User: A glutamate on a helix, with acidic neighbours on one side and leucines on the other, marks this site on uridine 5'-monophosphate synthase from Geodia barretti.

Target: MNGCETAANGVQANGRATKHEKMGPEADKMAELRDLICHLYDVGAVKFGSFKLKSGMDSPVYFDLRVMVSHPQLMCTVSELLWSKISDRRKEFTSLCGVPYNALPLATLISVNHDIPMLIRRKEVKTYGTKKAIEGSIVPGAYCLVVEDVISSGGSILETVASLEKEGILVKMAVVLLDREQGADRNLRERGIIAISVFNMTEMMDILYSAGKVTSAEMESVQKYLQTNASDPVVRNSF

Starting nanobody: DVQLQASGGGSVQAGGSLRLSCVASQNLNRFLSVGWYRQVPGSQRERVALIYGDSKHLAGSVEGRFTISRDNAKNSIYLQMNNLKPEDSAVYYCRAALLDSYWGQGTQVTVSS

Backbone model:
């Protein structure tokens, strides 16, 4: 017997996975995610370099997902993708609230497209009028879904939750597009809130690197940043 | 819920044409991708044609013979199938996706020699 058969046995996975890689749903899912993430990069929603955050900390990456408001199709798709992550839990809330102000367009699209009452949190309380931090039809004791575009420590979500709780509104769930992997899951779980993300920074970086959008040096800078900041139990997102 | 209703299947002789239609219950702009897959008994479901982003992606076996299009105003996805071959006989499914798939019920295409 020839040794080719033994070597072929040891590499059976090569021929089948490669030869029979069909255009099935799982392969198309990865292509779809890559297309989304590359589109976000191309419109300037993520940038690499050296940035000073509000906290005073340096970051090798900056997110500005506000640019989506100039890209209606992308904004529509992102809002529906957020909804798809939590639609099986529709009965667990009766309203939604976008973290001000970047998440308001996304929350509005979800509200209109799926007929869900929306609440708006004001960051600045008026000195006249009602002086309320929460706008909309308030139902004390009801649950509200929080919507956010980018989450780091979860601080902005918790500020929004605190305002909602002052009106007797409960929160147990948030949906976010991008998790920066900066401790939000732990911080929110300690308050009884589950954050559900579409993707995280590790997945985004792997895709952008594979697509030739970022260099090895940029990839390494972000990986070091994630390692350093993930080990800080009290890191707060300055956003 | 997303509902997809496919139609336009049938029997034709080799060399013939069929046009498949799929009507979505919701706006097609909501999805990352829309398209058509097909399945022969005993095989896995395979992509025939897909639209995502600004790109159209066809299986090599149908390139030059099939054309995919969409009409957002009618929430409809079309597959024009020309020069049909017996190998094209299958159940054709429309798909819309937001990473996870939503499937139509399928429509049978039978191409006789």
């Amino acid at each position: 017997m020839n040794g080719c058969e033994t070597a072929a046995n040891g590499v059976q996975a090569n021929g089948r996975a490669t030869k029979h890689e069909k255009m099935g749903p799982e392969a198309d899912k990865m292509a779809e995610l890559r297309d989304l993430i590359c589109h976000l990069y191309d419109v300037g929603a993520v940038k690499f370099g050296s940035f000073k955050l509000k906290s005073g900390m340096d970051s090798p990456v900056y997110f500005d997902l506000r640019v989506m408001v100039s890209h209606p199709q992308l904004m529509c798709t992102v809002s529906e993708l957020l909804w798809s992550k939590i639609s099986d839990r529709r009965k667990e809330f009766t309203s939604l609230c976008g973290v001000p102000y970047n998440a308001l367009p996304l929350a509005t699209l979800i509200s209109v497209n799926h007929d869900i009452p929306m609440l708006i949190r004001r960051k600045e309380v008026k000195t006249y009028g009602t002086k309320k931090a929460i706008e909309g039809s308030i139902v004390p004791g009801a649950y509200c879904l929080v919507v956010e575009d980018v989450i780091s420590s979860g601080g902005s979500i918790l500020e929004t939750v605190a305002s909602l709780e002052k009106e007797g509104i409960l929160v147990k769930m948030a949906v976010v597009l991008l998790d920066r992997e900066q401790g939000a899951d732990r911080n929110l779980r300690e308050r009884g809130i589950i954050a559900i993300s579409v993707f995280n920074m590790t997945e985004m970086m792997d895709i952008l690197y594979s697509a030739g959008k970022v260099t090895s040096a940029e990839m390494e800078s972000v990986q070091k940043y994630l390692q350093t900041n993930a080990s800080d139990p009290v890191v707060r997102n300055s956003f | 819920d997303v509902q997809l209703q496919a139609s336009g299947g049938g029997s034709v002789q080799a060399g013939g044409s069929l046009r498949l239609s799929c009507v979505a219950s919701q706006n097609l702009n909501r999805f990352l991708s829309v398209g058509w897959y097909r399945q022969v008994p005993g095989s896995q479901r395979e992509r025939v044609a897909l639209i995502y982003g600004d790109s159209k992606h066809l299986a090599g076996s149908v390139e030059g013979r099939f054309t995919i299009s969409r009409d957002n105003a009618k929430n409809s996805i079309y597959l024009q199938m020309n020069n049909l071959k017996p190998e094209d006989s299958a159940v054709y499914y429309c798909r819309a996706a937001l990473l996870d798939s939503y499937w139509g019920q399928g429509t049978q295409v039978t191409v006789s020699s």

How do the two meet?

Reply: With each chain numbered sequentially, not by an antibody scheme, that glutamate is target Glu32. The binder's Leu32, Ser33, Arg95 and Leu99 all touch it. Structures and outcomes here are computed, so every verdict reflects a prediction and not a measured affinity.

User: What is the verdict on Y52W, in the binder's CDR2?

Reply: Strongly detrimental, by prediction. Tyr52 rests against target Ala31 and Asp35, whereas the tryptophan variant has no reliable docked position. The larger ring may not fit beside this helix.

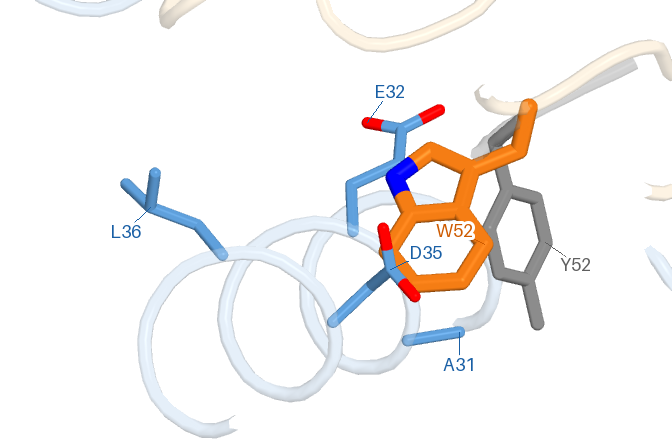
Y52W is shown with the old side chain in gray, the new one in orange, and target Ala31, Glu32, Asp35 and Leu36 in blue. Here and below, any dashes link polar atoms that lie close in one sampled model; some don't hold up in repeat predictions, and the text doesn't count them.

User: If L32S in CDR1 were the only difference from the current lead, would binding remain the same?

Reply: No, it is predicted to increase, and this variant becomes the current lead. Binder Leu32 lies against target Glu32, Leu36 and Thr77, while serine only grazes target Thr6 and Ala7. The binder shifts, gaining contacts that include a backbone hydrogen bond from its Phe31 to target Thr6, and losing others, such as that of its Tyr52 with target Ala31. The benefit may come from this resettling, or from removing a greasy side chain beside an acid.

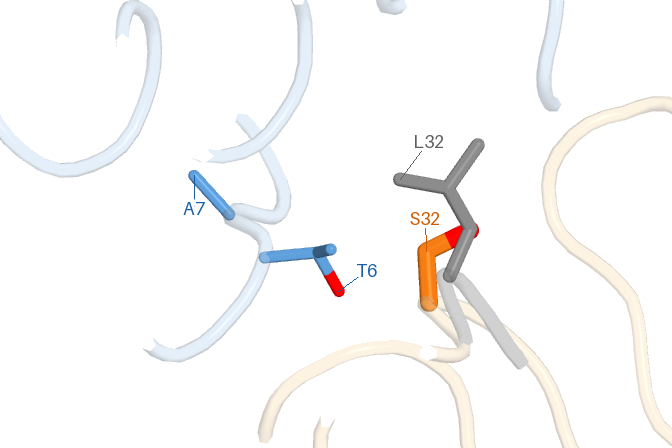
L32S is shown with target Thr6 and Ala7.

User: Tell me whether L98F in CDR3 leaves binding better or worse than in the current lead.

Reply: Far worse, as modelled. Leu98 touches target Thr6, Glu80 and Leu81, but with phenylalanine no trustworthy arrangement emerges. A broad, rigid ring probably suits this patch less than a compact aliphatic group does.

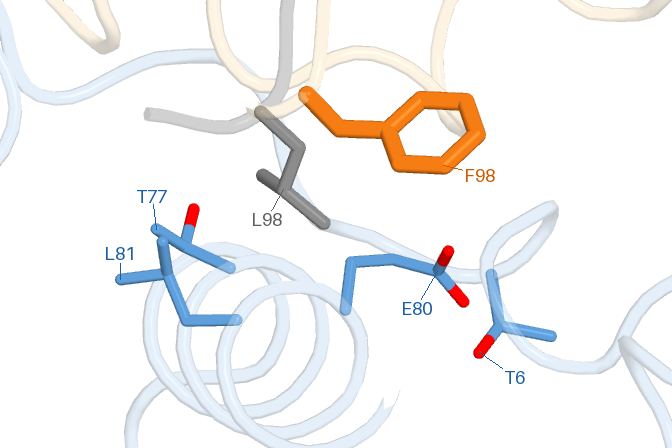
L98F appears beside target Thr6, Thr77, Glu80 and Leu81.

User: And the verdict on R95L, also in CDR3?

Reply: Predicted to be highly detrimental. Arg95 forms a salt bridge with target Glu32. Leucine has neither the charge nor the reach to replace it, which may be why the binder can no longer be placed with confidence.

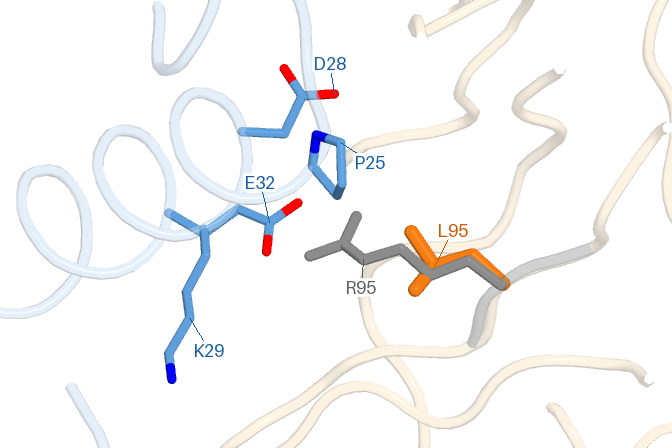
R95L is drawn with target Pro25, Asp28, Lys29 and Glu32.

User: With L99Y in CDR3 as the only edit, would binding stay the same?

Reply: No, it is expected to fall sharply. Leu99 nestles against target Glu32, Leu33 and Leu81, bridging two helices. The tyrosine variant has no dependable pose, suggesting that a larger ring with a polar tip fits poorly there.

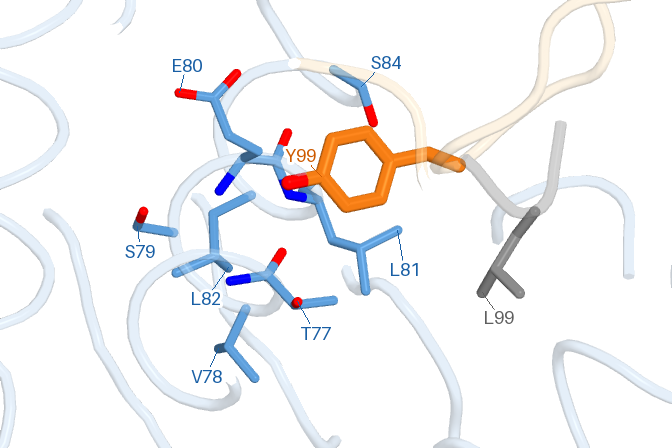
L99Y is shown near target Thr77, Glu80, Leu81 and Ser84.

User: Does S33N in CDR1 leave binding better or worse?

Reply: Much worse, the prediction says. Binder Ser33 hydrogen-bonds to target Glu32, and with asparagine the docking becomes uncertain. Asparagine can also donate hydrogen bonds, so the likely problem is its extra size or different geometry.

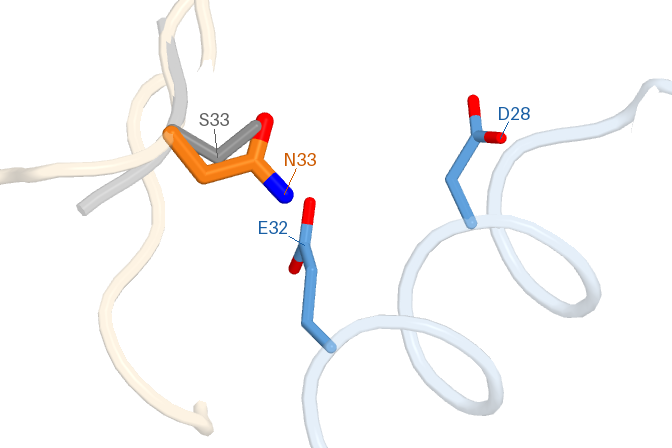
S33N appears with target Asp28 and Glu32.

User: Verdict on L99T?

Reply: Severely detrimental in the model. Leucine's fit against target Glu32, Leu33 and Leu81 gives way to an unresolved complex. Threonine is shorter, polar and branched near the backbone, so it probably cannot cover the target's leucines.

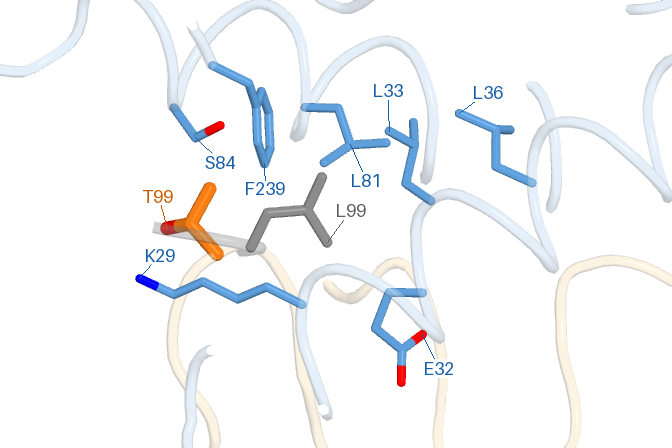
L99T is drawn among target Lys29, Glu32, Leu33 and Leu81.

User: If S32R were the only difference from the current lead, would binding be unchanged?

Reply: No, predicted binding increases, and Arg32 is carried forward in the current lead. Where serine brushes target Thr6 and Ala7, arginine leans on target Thr77. The binder moves again: its Asp1 meets target Ser87, while the bond from its Phe31 to target Thr6 is among the contacts lost. Positive charge plausibly suits this acidic surface, although Arg32 shows no salt bridge.

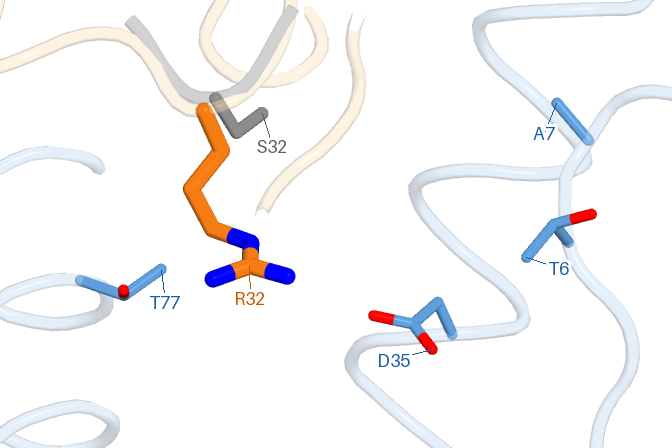
S32R is shown with target Thr6, Ala7, Asp35 and Thr77.

User: Tell me whether Y52N makes binding better or worse.

Reply: Worse, by prediction. In the current lead, Tyr52 lies across target Glu32 and Asp35 and hydrogen-bonds to the latter. Asparagine hardly reaches either. Elsewhere, binder Leu50 gains contact with target Asp28, and binder Asp1 leaves target Ser87. A small polar group apparently cannot replace the ring's surface.

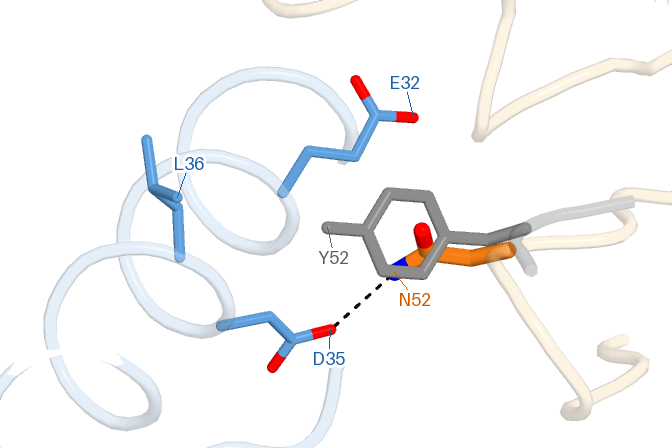
Y52N appears beside target Glu32, Asp35 and Leu36.

User: What is the verdict on R32K?

Reply: Neutral, as computed, so Arg32 stays. The pose adjusts, and arginine's contact with target Thr77 is traded for a salt bridge from lysine to target Asp35. This suggests that positive charge matters more here than a particular partner.

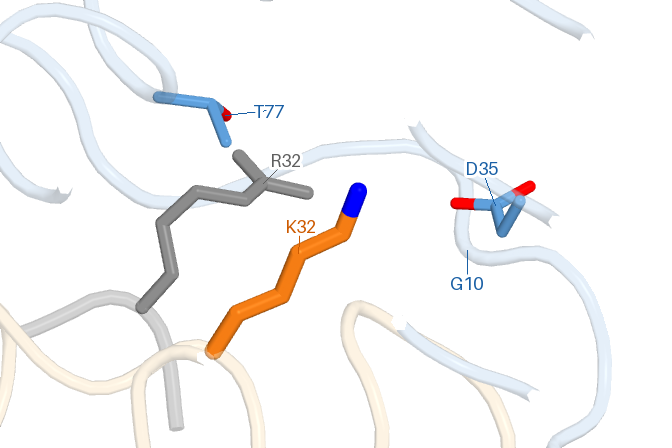
R32K is drawn with target Gly10, Asp35 and Thr77.

User: Would binding hold steady with L98N alone?

Reply: No, the model has it dropping steeply. Leu98 now sits against target Glu80, Leu81 and Ser84, and asparagine keeps only Leu81. Binder Asp100 gains contact with target Lys85, but binder Asp1 loses a hydrogen bond to target Ser87. Since asparagine is close to leucine in size, the loss of nonpolar surface is the likely cost.

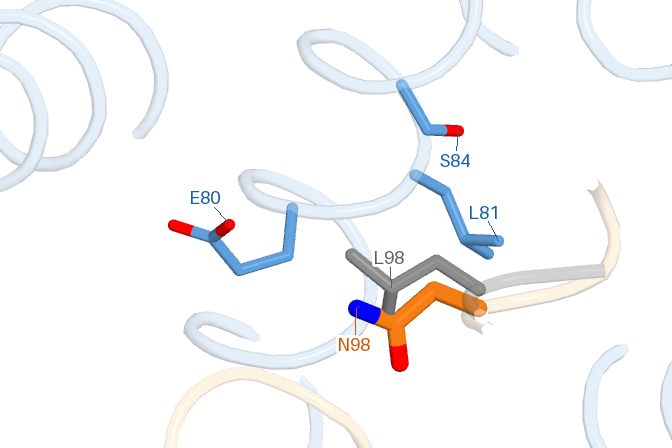
L98N is shown against target Glu80, Leu81 and Ser84.

User: With Arg32 now in the binder, does L99Y leave binding better or worse?

Reply: Far worse again, in the prediction. Leu99 still touches target Glu32, Leu33 and Leu81, and tyrosine again yields no credible placement. The CDR1 edit does not seem to make room for it.

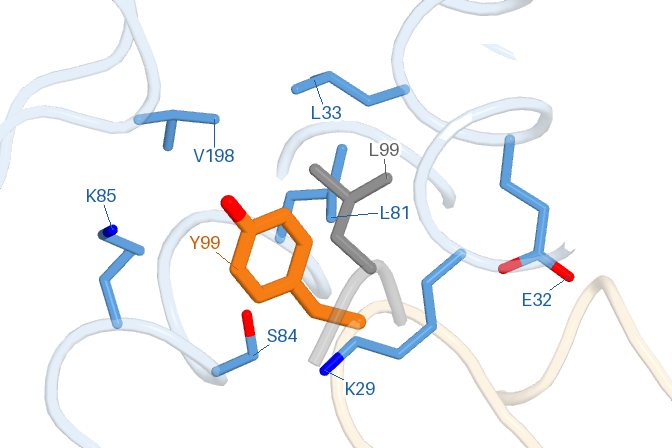
L99Y appears among target Glu32, Leu33, Leu81 and Lys85.

User: Verdict on R95Y?

Reply: Computed to be very detrimental. The edit removes the salt bridge to target Glu32, and no convincing complex remains. Both tyrosine and leucine fare badly here, which points to a need for arginine's charge and reach.

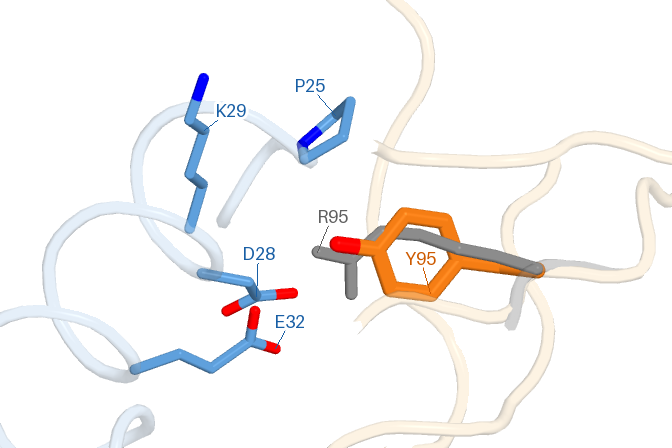
R95Y is shown with target Pro25, Asp28, Lys29 and Glu32.

User: If L98I were the only difference, would binding remain the same?

Reply: Yes, it is predicted to stay about level, and Leu98 is kept. After a shift in pose, isoleucine retains target Glu80 and Leu81 and touches Thr77 in place of Ser84. An aliphatic side chain of the same size seems to do the same job.

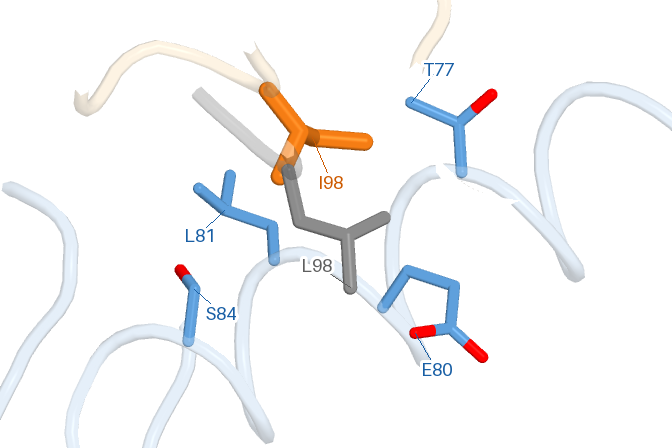
L98I is drawn beside target Thr77, Glu80, Leu81 and Ser84.

User: Is binding better or worse with Y52D?

Reply: Worse, as modelled. Tyrosine's contacts with target Glu32 and Asp35, including its hydrogen bond, are replaced by a negative charge close to both acids, and the binder shifts. Repulsion and loss of the ring probably both contribute.

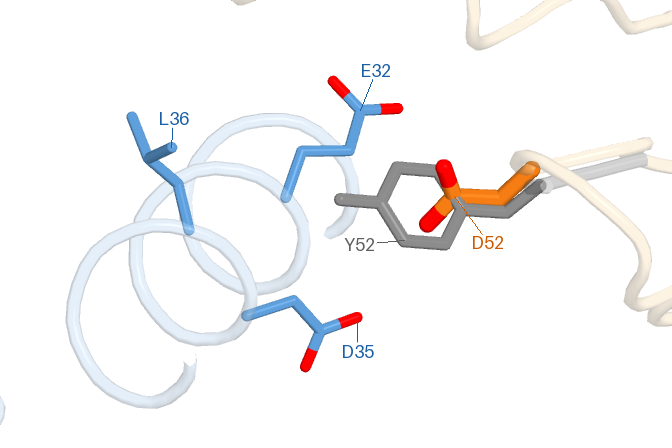
Y52D appears with target Glu32, Asp35 and Leu36.

User: What is the verdict on Y52L?

Reply: Expected to be strongly detrimental. Without tyrosine's ring over target Glu32 and Asp35, this variant finds no well-defined position. Hydrophobicity alone appears insufficient, though the contacts do not explain why leucine fares worse than asparagine or aspartate.

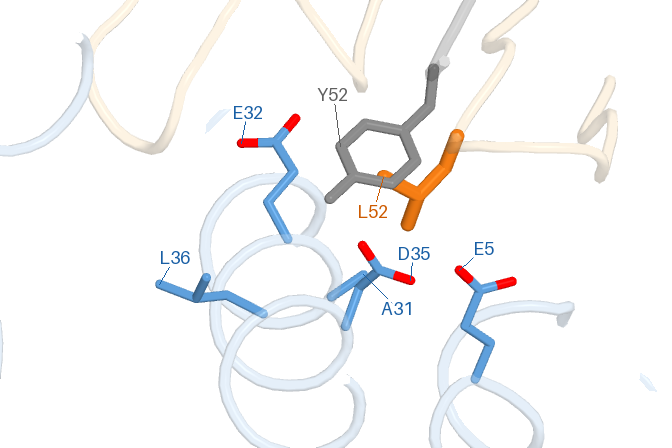
Y52L is shown near target Ala31, Glu32, Asp35 and Leu36.

User: If Y52F alone separated a variant from the current lead, would binding be the same?

Reply: Yes, about the same by prediction, so Tyr52 stays. Phenylalanine keeps the contacts with target Glu32 and Asp35 but lacks the hydrogen bond to Asp35. This trial isolates the hydroxyl and suggests that the ring does most of the work.

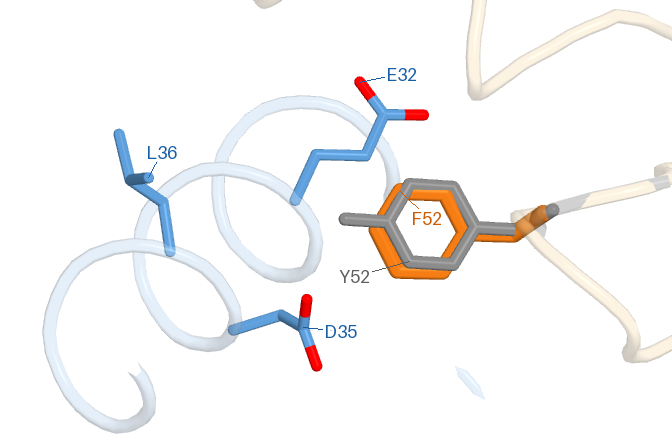
Y52F is drawn with target Glu32, Asp35 and Leu36.

User: Which design is best overall?

Reply: The one carrying L32R, reached through L32S and then S32R. With that single difference, it is predicted to bind far better than the starting nanobody, and its interface is modelled with confidence.

Final nanobody: DVQLQASGGGSVQAGGSLRLSCVASQNLNRFRSVGWYRQVPGSQRERVALIYGDSKHLAGSVEGRFTISRDNAKNSIYLQMNNLKPEDSAVYYCRAALLDSYWGQGTQVTVSS

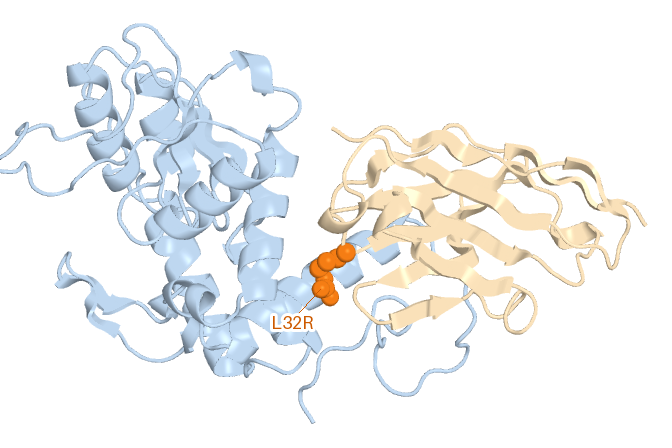
The whole final complex shows the target in pale blue, the binder in pale orange and the L32R side chain as orange spheres.

User: What does this target want from a binder?

Reply: The predictions favor surrounding target Glu32 with a salt bridge from binder Arg95, a hydrogen bond from the small Ser33, and a tyrosine or phenylalanine ring at binder position 52, which also covers target Asp35. Around target Leu81, they favor medium-sized aliphatic side chains: leucine or isoleucine at binder position 98, and leucine at 99. At binder position 32, they prefer arginine or lysine to serine, and serine to leucine.

Further modelled contacts, untested by edits, include salt bridges from binder Arg30 to target Glu80, binder Glu46 to target Lys22, binder Arg47 to target Asp28, and binder Asp100 to target Lys29 and Lys85.

In the binder, the predictions argue against uncharged replacements at 95, asparagine at 33, aromatic or polar side chains at 98 and 99, and either enlarging or removing the ring at 52.